# An antibody Fv against a Nostoc tetratricopeptide repeat protein

The surface covered by this antibody Fv was a largely helical face of a tetratricopeptide repeat protein from an unclassified Nostoc. It mixed charged, polar and hydrophobic side chains.

Target sequence: MSYYRSGIASNPDNIQLYHQALTIKPDDEQIHLQLGNALVRQNRFDDAIATYQTALQFHPENFEIHLELAKTLEEWH

Starting design: VH: QVQLQQSGGGSVKPGGSLKLSCSASGFDVDEYSMSWVRQTPEKRLEWVASMFIIGNTNYPDTVKGRFTISRDTVKNIVYLQMSSLRSEDTAMYYCVRAQYPDSYWGQGTTVTVSS VL: DVLLTQTPLSLPVSLGEQASISCRSSQSPRSIFGIYRLEWYLQKPGQSPKLLIYKVSKRASGVPDRFSGSGSGTDFTLKISRVEAEDLGIYYCFQYPIPYWTFGGGTKLEIK

Folding the sequences together gives this model.
């Protein structure tokens, strides 16, 4: 897992690294958050919303993910 | 250049199965959400499946449990596995990459379910 | 669930006339924050559907200015100021209240 976190830190827009990390730990809230944020940076708001909503199924009280989802929903509209 | 080339349609009796293929070029199928939309003989457009970037899927109740979207990231293909087919599943099936505001549709593949 | 109701189902026109197509969105209480953008698609004979209008009123790349979209709330309209032969086909409105895709029933634009 720390190998994938280091790779993501160096290449935060590489979607494949997020896929690899989530194959190992599908419920990792930080990987979901970082992937969602990367998708927002690319103006891919519908994909970002789906990513945040999936993370909230695992971590329904995670404030940071709720905040980013709300901000992204505002941008989508 | 983004292209979606479809195959795998045909005729089948009720209760049968088919697997549709959508070969993508110009992008990797795990970079974007991918979807299937069907057009009935009455010309209604109906969404039937989506696979999001992280691999989670969603379906309308009309096909849930009977249809499965999947992907092969090595061959760069999106599939729609259809089972327990009914006459109301007769349609032209489109593979779609719709990343707002872009919309890319395959050429369509006909599925006919009849006795 | 969001339902899109299009009227009319068939719209015969003469070339050069104005055409107007209506789309009404059903909204559930759960979608109060999710009044989603409305899009219009045109499917010409023998072709796949193609994006025409997005964000209610913005024309997609290459779409002539005789096409205009308008509306707010639950009521939306597509207008074609002067119908040309290349405009014939079936028009669909569309909303994407993630993760569900919703299409209107279609409006066939055809020559009288």
């Amino acid at each position: 897992m720390s190998y994938y976190r280091s790779g993501i830190a160096s290449n935060p827009d590489n979607i494949q690294l997020y896929h690899q990390a989530l194959t190992i730990k599908p419920d990792d809230e930080q990987i979901h958050l970082q992937l969602g944020n990367a998708l927002v940076r690319q103006n891919r708001f519908d994909d970002a919303i789906a990513t945040y909503q999936t993370a909230l199924q695992f971590h329904p009280e995670n404030f940071e993910i709720h905040l980013e989802l709300a901000k992204t929903l505002e941008e989508w509209h | 250049q983004v292209q979606l080339q479809q195959s795998g349609g045909g005729s089948v009796k009720p209760g049968g199965s088919l697997k549709l293929s959508c070969s993508a070029s110009g992008f990797d199928v795990d970079e974007y959400s991918m979807s299937w939309v069907r057009q009935t003989p009455e010309k209604r457009l109906e969404w039937v499946a989506s696979m999001f970037i992280i691999g989670n899927t969603n379906y309308p109740d009309t096909v849930k449990g009977r249809f499965t979207i999947s992907r092969d990231t090595v061959k760069n293909i999106v599939y729609l596995q259809m089972s327990s087919l009914r006459s109301e599943d007769t349609a032209m099936y489109y593979c779609v990459r719709a990343q707002y505001p872009d919309s890319y549709w395959g050429q369509g593949t006909t599925v006919t379910v009849s006795s | 669930d969001v339902l899109l109701t299009q009227t009319p189902l068939s719209l015969p026109v003469s070339l050069g006339e104005q055409a107007s197509i209506s789309c009404r969105s059903s909204q559930s209480p759960r979608s109060i924050f999710g009044i989603y953008r409305l899009e219009w698609y045109l499917q010409k004979p023998g072709q796949s559907p193609k994006l025409l209008i997005y964000k209610v009123s913005k024309r997609a790349s290459g779409v002539p200015d005789r096409f205009s979209g308008s509306g707010s709330g639950t009521d939306f309209t597509l207008k074609i100021s002067r119908v040309e032969a290349e405009d014939l086909g079936i028009y669909y409105c569309f909303q994407y209240p993630i993760p569900y895709w919703t299409f209107g029933g279609g409006t066939k634009l055809e020559i009288k």

Binder residues are marked HC (heavy chain) or LC (light chain), and unmarked residues are the target's. Numbering runs sequentially along each chain.

Initially, the HC loops met His19, Arg44 and the helix bearing Asp47, Ala50 and Thr54, while the LC loops covered Asp46, Ile49, Trp76 and His77. All structures and binding outcomes here were computed, not measured. Each mutant was made from, and compared with, the best design so far, called the baseline.

## HC I54T and LC Y36F

Following these replacements, the Fv was predicted to bind more weakly. HC Ile54 had rested against Thr54, and LC Tyr36 against His77. The mutant could not be placed reliably, so its new contacts were unknown.

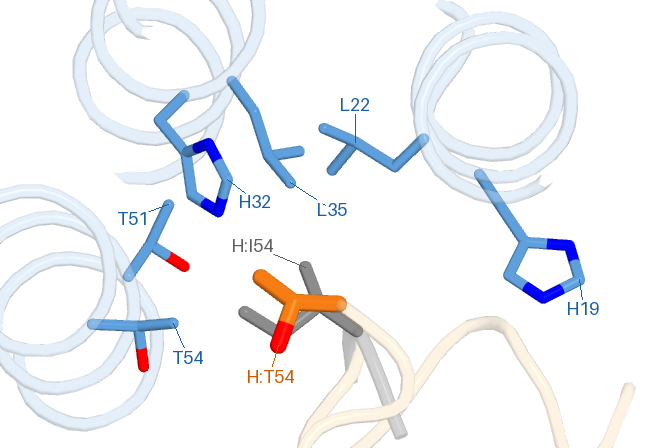
HC I54T near target Leu22, Leu35 and Thr54, with the old side chain gray, the new one orange and target residues blue. Only one of the repeated predictions is pictured each time, with dashes for its possible hydrogen bonds; some don't hold up in repeat predictions, and the text doesn't count them.

## HC E31N, HC Y32G and LC Y36L

Against the baseline, this mutant's prediction was worse. HC Glu31 had made a backbone hydrogen bond to Arg44, HC Tyr32 had lain against that arginine, and LC Tyr36 against His77. No dependable pose emerged, although glycine plausibly left Arg44 uncovered.

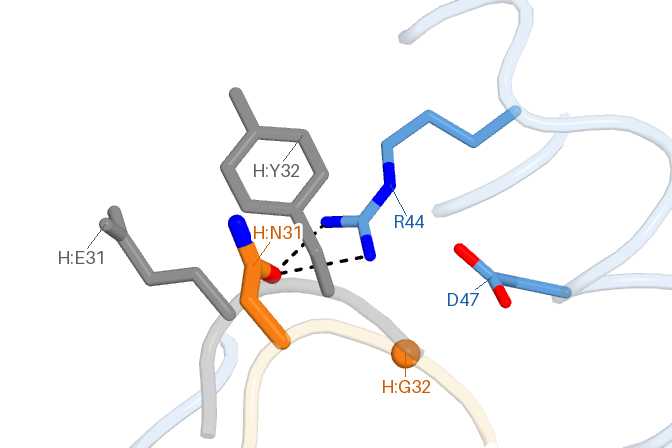
HC E31N and Y32G with target Arg44 and Asp47.

## HC Y32F, HC S33R, LC F33V and LC Y96W

This mutant's predicted binding was judged worse. The replacements altered contacts with Arg44, Asp46, Trp76 and, marginally, His77, and removed the HC Ser33 that hydrogen-bonded to Asp47. Arginine may have been too bulky there, but the pose was too uncertain to tell.

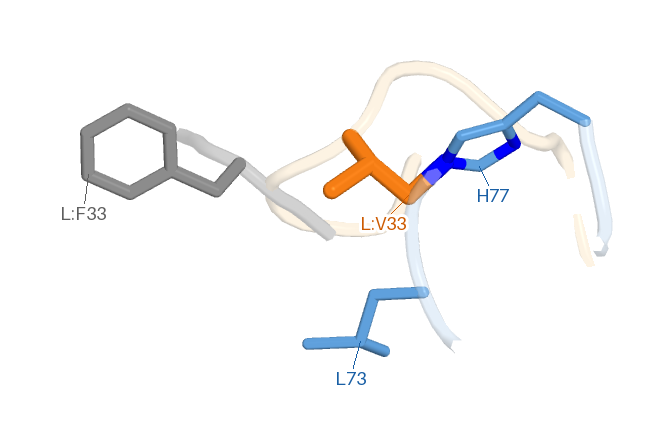
LC F33V with target Leu73 and His77.

## HC I53D, LC F33Y and LC Y36L

With these replacements, modelled binding weakened. HC Ile53 had nestled against His19, Leu39 and Asp47, and both LC residues had bordered His77. The mutant found no clear pose, possibly because the new aspartate repelled Asp47.

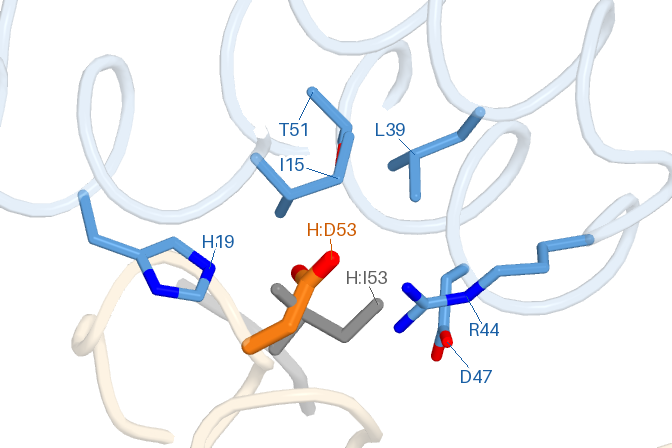
HC I53D with target His19, Leu39 and Asp47.

## HC I53Y, HC I54Q, LC Y36Q and LC I98N

The computed comparison put this mutant below the baseline. It exchanged three interface isoleucines, including LC Ile98 against Ile49 and Trp76, for more polar residues, and removed the ring beside His77. Lost hydrophobic contact was a plausible cause, with no reliable structure to confirm it.

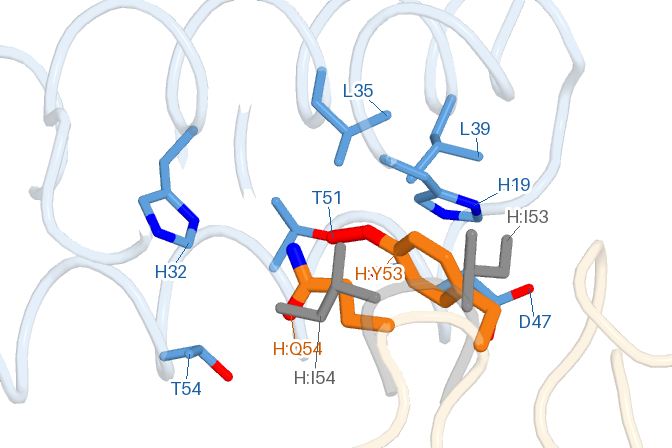
HC I53Y and I54Q with target His19, Leu39, Asp47 and Thr54.

## HC Y32V, HC I53V, LC G34L and LC Y96M

Assessed against the baseline, this mutant had poorer predicted binding. It gave up the tyrosines covering Arg44, Asp46 and Trp76, shortened the side chain on Leu39 and added bulk near His77. Its placement was uncertain, and no single replacement could be blamed.

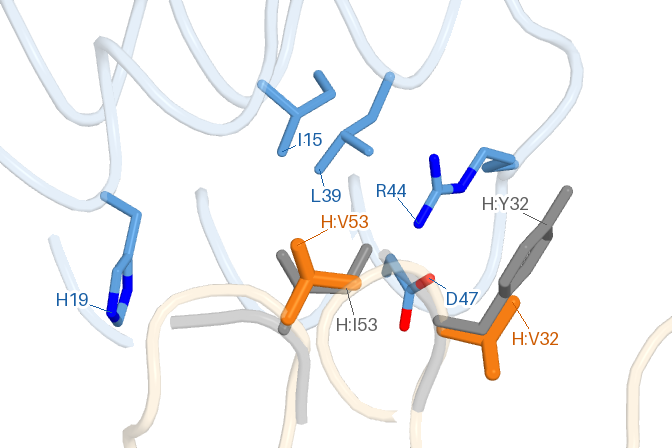
HC I53V and Y32V with target His19, Leu39, Arg44 and Asp47.

## LC Y96R

Following LC Y96R, the Fv was predicted to bind far more strongly. The tyrosine had leaned on Asp46 and Trp76, whereas arginine formed a salt bridge with Asp46. Giving that carboxylate a positive partner probably explained the gain. Elsewhere, HC Glu31 reached Ile15 and Gln16, and HC Ile53 lost its backbone hydrogen bond to His19. The mutant became the baseline.

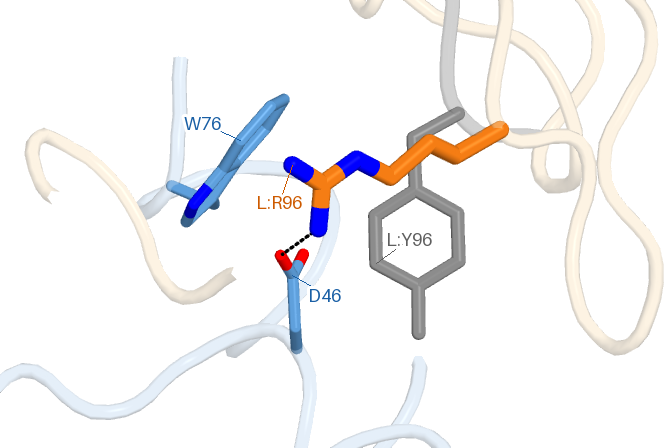
LC Y96R with target Asp46 and Trp76.

## HC F52L

Relative to the new baseline, the prediction for HC F52L was far worse. The phenylalanine had covered Ala50, and the leucine mutant had no trustworthy pose. Alanine leaves a shallow patch on a helix, which a flat ring probably covered better than a branched chain.

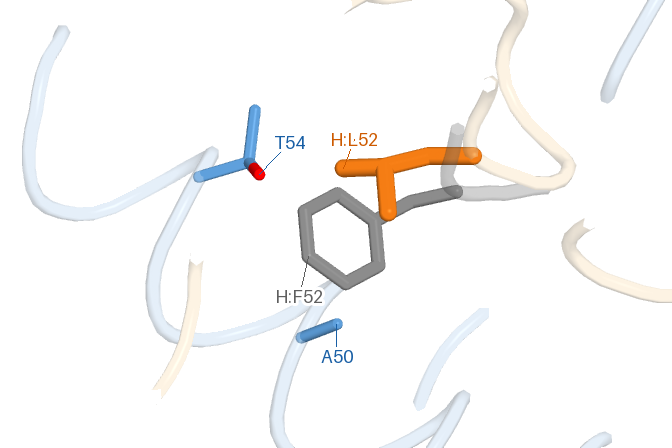
HC F52L with target Ala50 and Thr54.

## HC D30T and HC Q99K

This pair's modelled binding was judged far worse. HC Asp30 had hydrogen-bonded to Gln16 and, through backbone, to His19, while HC Gln99 had bonded to Asp47. Although lysine might seem a natural partner for Asp47, no convincing complex resulted, and either replacement could have been responsible.

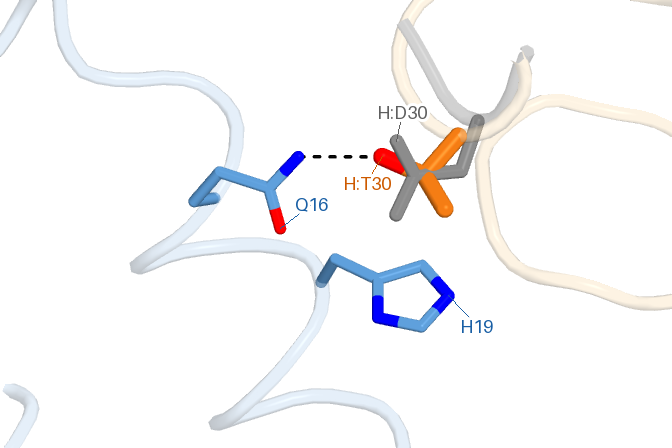
HC D30T with target Gln16 and His19.

## HC D30N and LC Y36F

After these replacements, predicted binding strengthened, and both were kept. HC Asn30, shaped like aspartate but neutral, preserved the bonds to Gln16 and His19. LC Phe36 still lay against His77, and LC Ile98 gained contact with Asp46. Such similar contacts did not clearly explain the improvement.

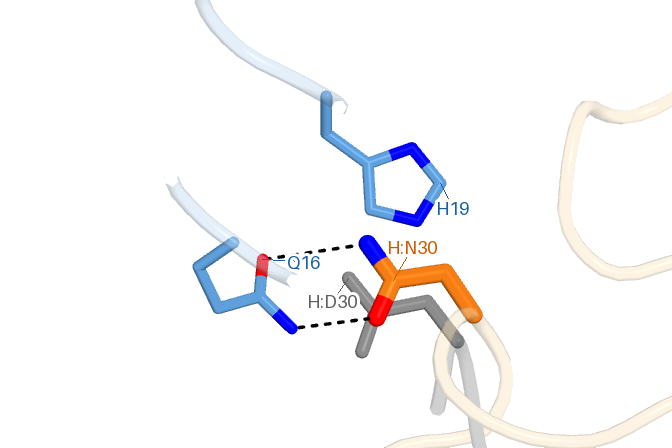
HC D30N with target Gln16 and His19.

## HC N56Q and LC I35P

Mutant and baseline came out about equal in the prediction, so the baseline stood. HC Asn56 had hydrogen-bonded to Thr54, whereas glutamine only grazed Ala50, Thr54 and Gln57. LC Pro35 met Trp76, where isoleucine had made no lasting contact. Gains and losses may have cancelled.

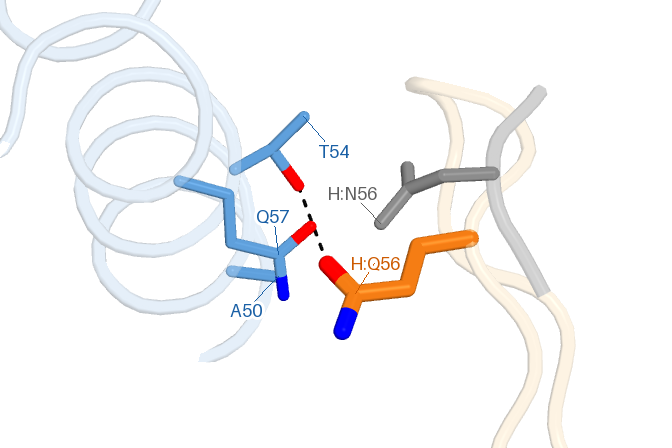
HC N56Q with target Ala50, Thr54 and Gln57.

## HC I53V, HC I54L, HC N56Q and LC I35P

This mutant's predicted binding was judged better, and all four replacements were carried forward. HC Val53 gave up Leu39 but made a backbone hydrogen bond to Asp47. HC Leu54 kept Leu22 and traded His32 and Thr54 for Leu35, a more hydrophobic partner. HC Gln56 now bonded to both Thr54 and the backbone of Ala50, while LC Pro35 made no persistent contact.

Because HC N56Q and LC I35P had been neutral as a pair, the two aliphatic replacements probably helped, perhaps by reseating their loop.

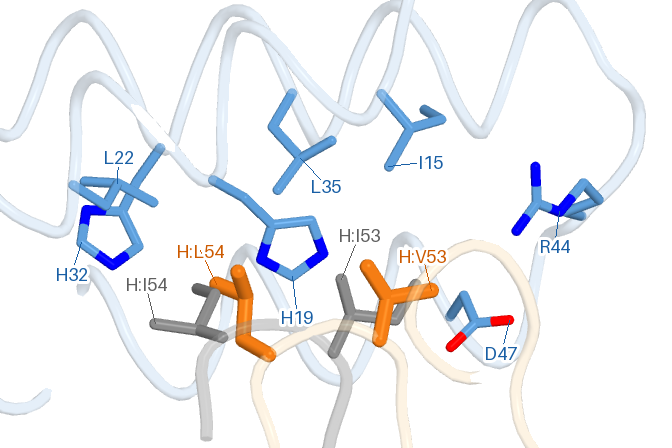
HC I54L and I53V with target Leu22, Leu35 and Asp47.

## LC I32D, LC G34S and LC R37K

Following these replacements, the Fv was expected to bind more weakly. The original residues had only brushed Leu73 and the stretch from Glu75 to His77, and of their successors only LC Lys37 still grazed His77. The cost may have been indirect, since LC Phe33 lost Leu73 and LC Arg96 lost its hold on Trp76.

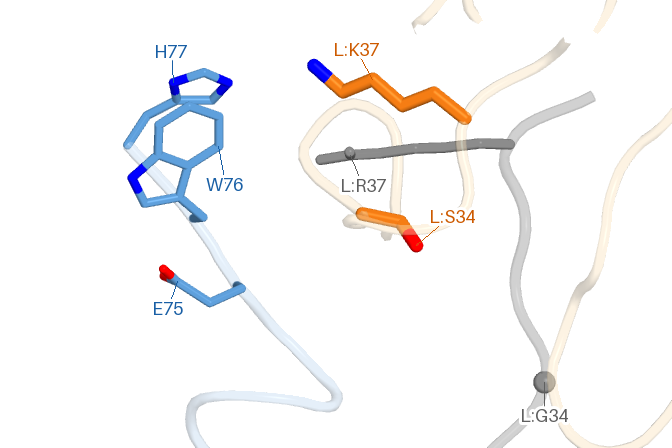
LC R37K and G34S with target Glu75, Trp76 and His77.

## HC Y32D, HC L54S, LC P35Y and LC R96N

Beside the baseline, this mutant's computed result was far worse. Asparagine could not reproduce the salt bridge from LC Arg96 to Asp46, serine offered little to Leu22 and Leu35, and the ring on Arg44 was gone. Any of these losses could have mattered, and the pose remained unresolved.

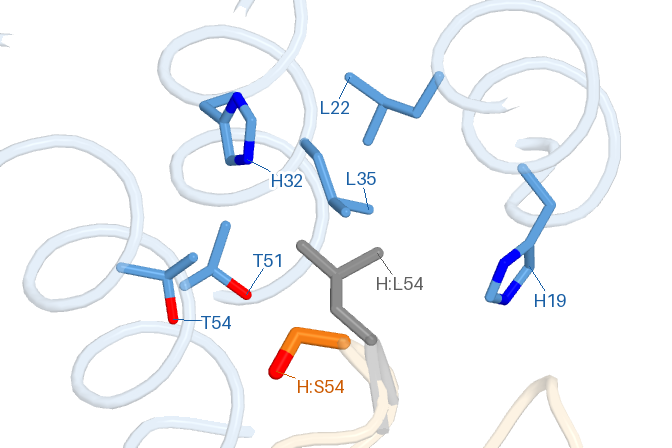
HC L54S, laid onto the earlier design's pose, with target Leu22 and Leu35.

## LC F36L

The predicted binding of LC F36L was judged about equivalent, and phenylalanine was retained. Leucine touched His77 as the ring had, and LC Phe33 gained Glu74. Aromaticity therefore seemed dispensable at this position.

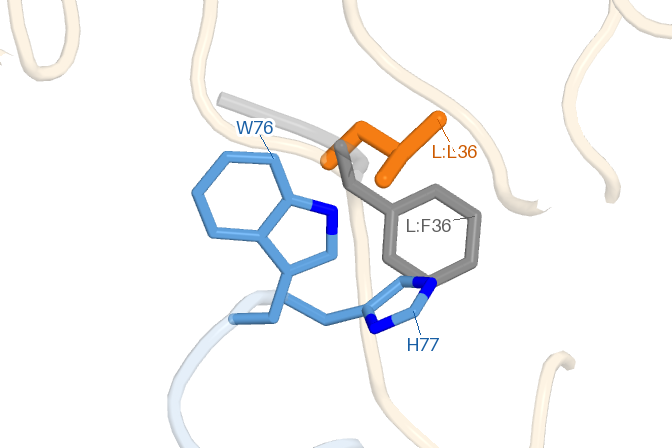
LC F36L with target Trp76 and His77.

## HC V53E

With HC V53E, modelled binding became far weaker. Glutamate kept valine's contacts with Asp47, reached Leu39 and hydrogen-bonded to His19. However, HC Asp28 and HC Asn30 lost their bonds to Gln16, and the latter also its bond to His19. Placing a carboxylate beside Asp47 and disturbing these neighbours probably cost more than the new contacts returned.

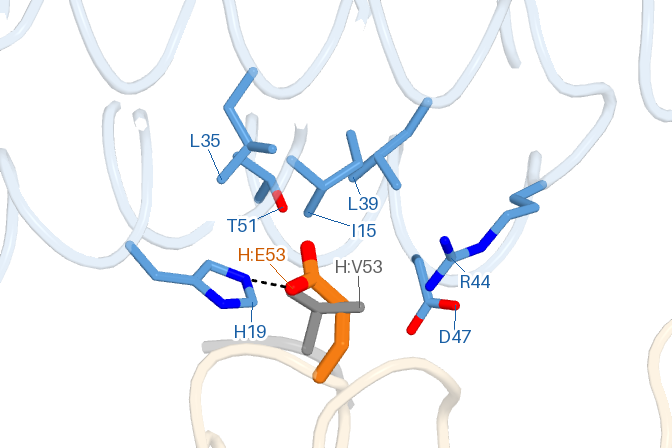
HC V53E with target His19, Leu39 and Asp47.

## HC F52Y, LC R37P and LC K55I

The computed comparison favored this mutant, which became the baseline. HC Tyr52 kept the ring against Asp46, Asp47 and Ala50. LC Pro37 settled on Trp76, which arginine had only skimmed, and LC Ile55, like the lysine, made no stable contact. HC Tyr100 gained Phe45 and a hydrogen bond to Trp76, while LC Arg96 lost its backbone bond there. The individual contributions could not be separated.

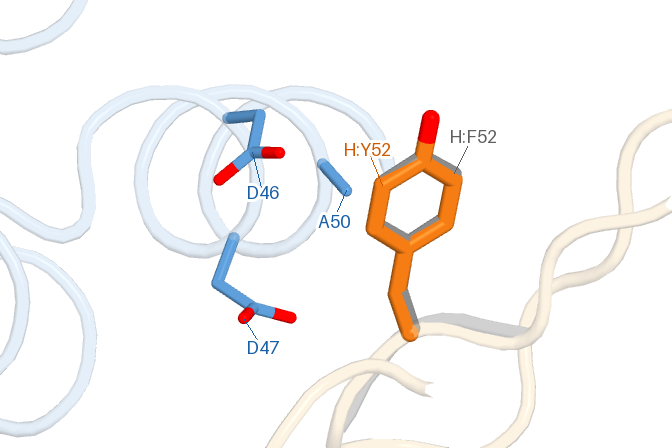
HC F52Y with target Asp46, Asp47 and Ala50.

## LC K58N

Assessed against the baseline, LC K58N had about the same predicted binding and was not adopted. Neither lysine nor asparagine engaged the target steadily, consistent with a position outside the interface.

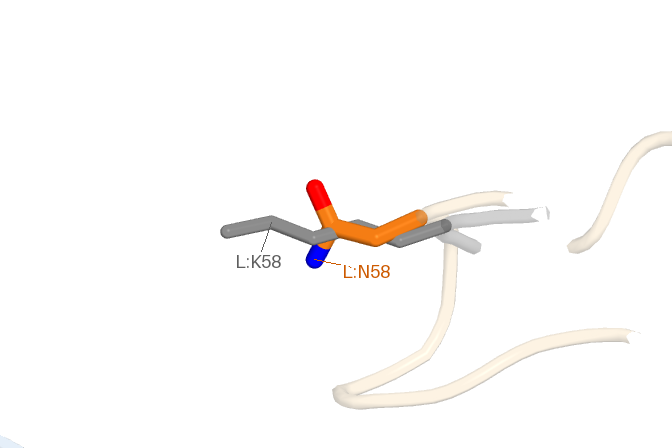
LC K58N, with no target residue close enough to be drawn.

## The final design

The best design carried HC D30N, F52Y, I53V, I54L and N56Q, with LC I35P, Y36F, R37P and Y96R. It was predicted to bind far better than the starting Fv, through a confidently modelled interface.

Final sequence: VH: QVQLQQSGGGSVKPGGSLKLSCSASGFDVNEYSMSWVRQTPEKRLEWVASMYVLGQTNYPDTVKGRFTISRDTVKNIVYLQMSSLRSEDTAMYYCVRAQYPDSYWGQGTTVTVSS VL: DVLLTQTPLSLPVSLGEQASISCRSSQSPRSIFGPFPLEWYLQKPGQSPKLLIYIVSKRASGVPDRFSGSGSGTDFTLKISRVEAEDLGIYYCFQRPIPYWTFGGGTKLEIK

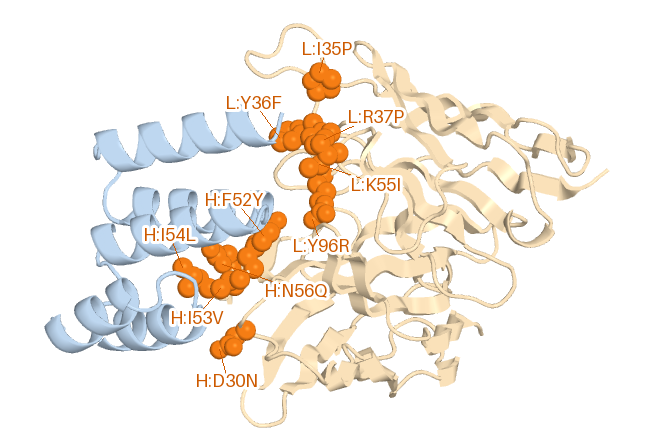
The final complex, with the target pale blue, the binder pale orange and side chains that differ from the start as orange spheres.

## What the target wanted from a binder

The predictions most clearly favored arginine at LC 96, paired with Asp46, and an aromatic ring at HC 52, over Ala50. Nearby, they favored a combination of a compact nonpolar residue at HC 53, leucine at HC 54 against Leu22 and Leu35, and an amide at HC 56 bonding to Thr54.

One flank relied on hydrogen bonds, from HC Asp28 and HC Asn30 to Gln16 and from HC Asn30 to His19. Centrally, HC Tyr32 covered Arg44 and HC Ser33 bonded to Asp47. On the other flank, LC Pro37, LC Ile98 and HC Tyr100 surrounded Trp76, and either phenylalanine or leucine served at LC 36 beside His77.

The predictions disfavored an acid at HC 53 and leucine at HC 52. Less certainly, because these came with other replacements, they disfavored polar residues at HC 54, loss of tyrosine at HC 32, and long cations in place of Asp47's neutral partners at HC 33 and HC 99.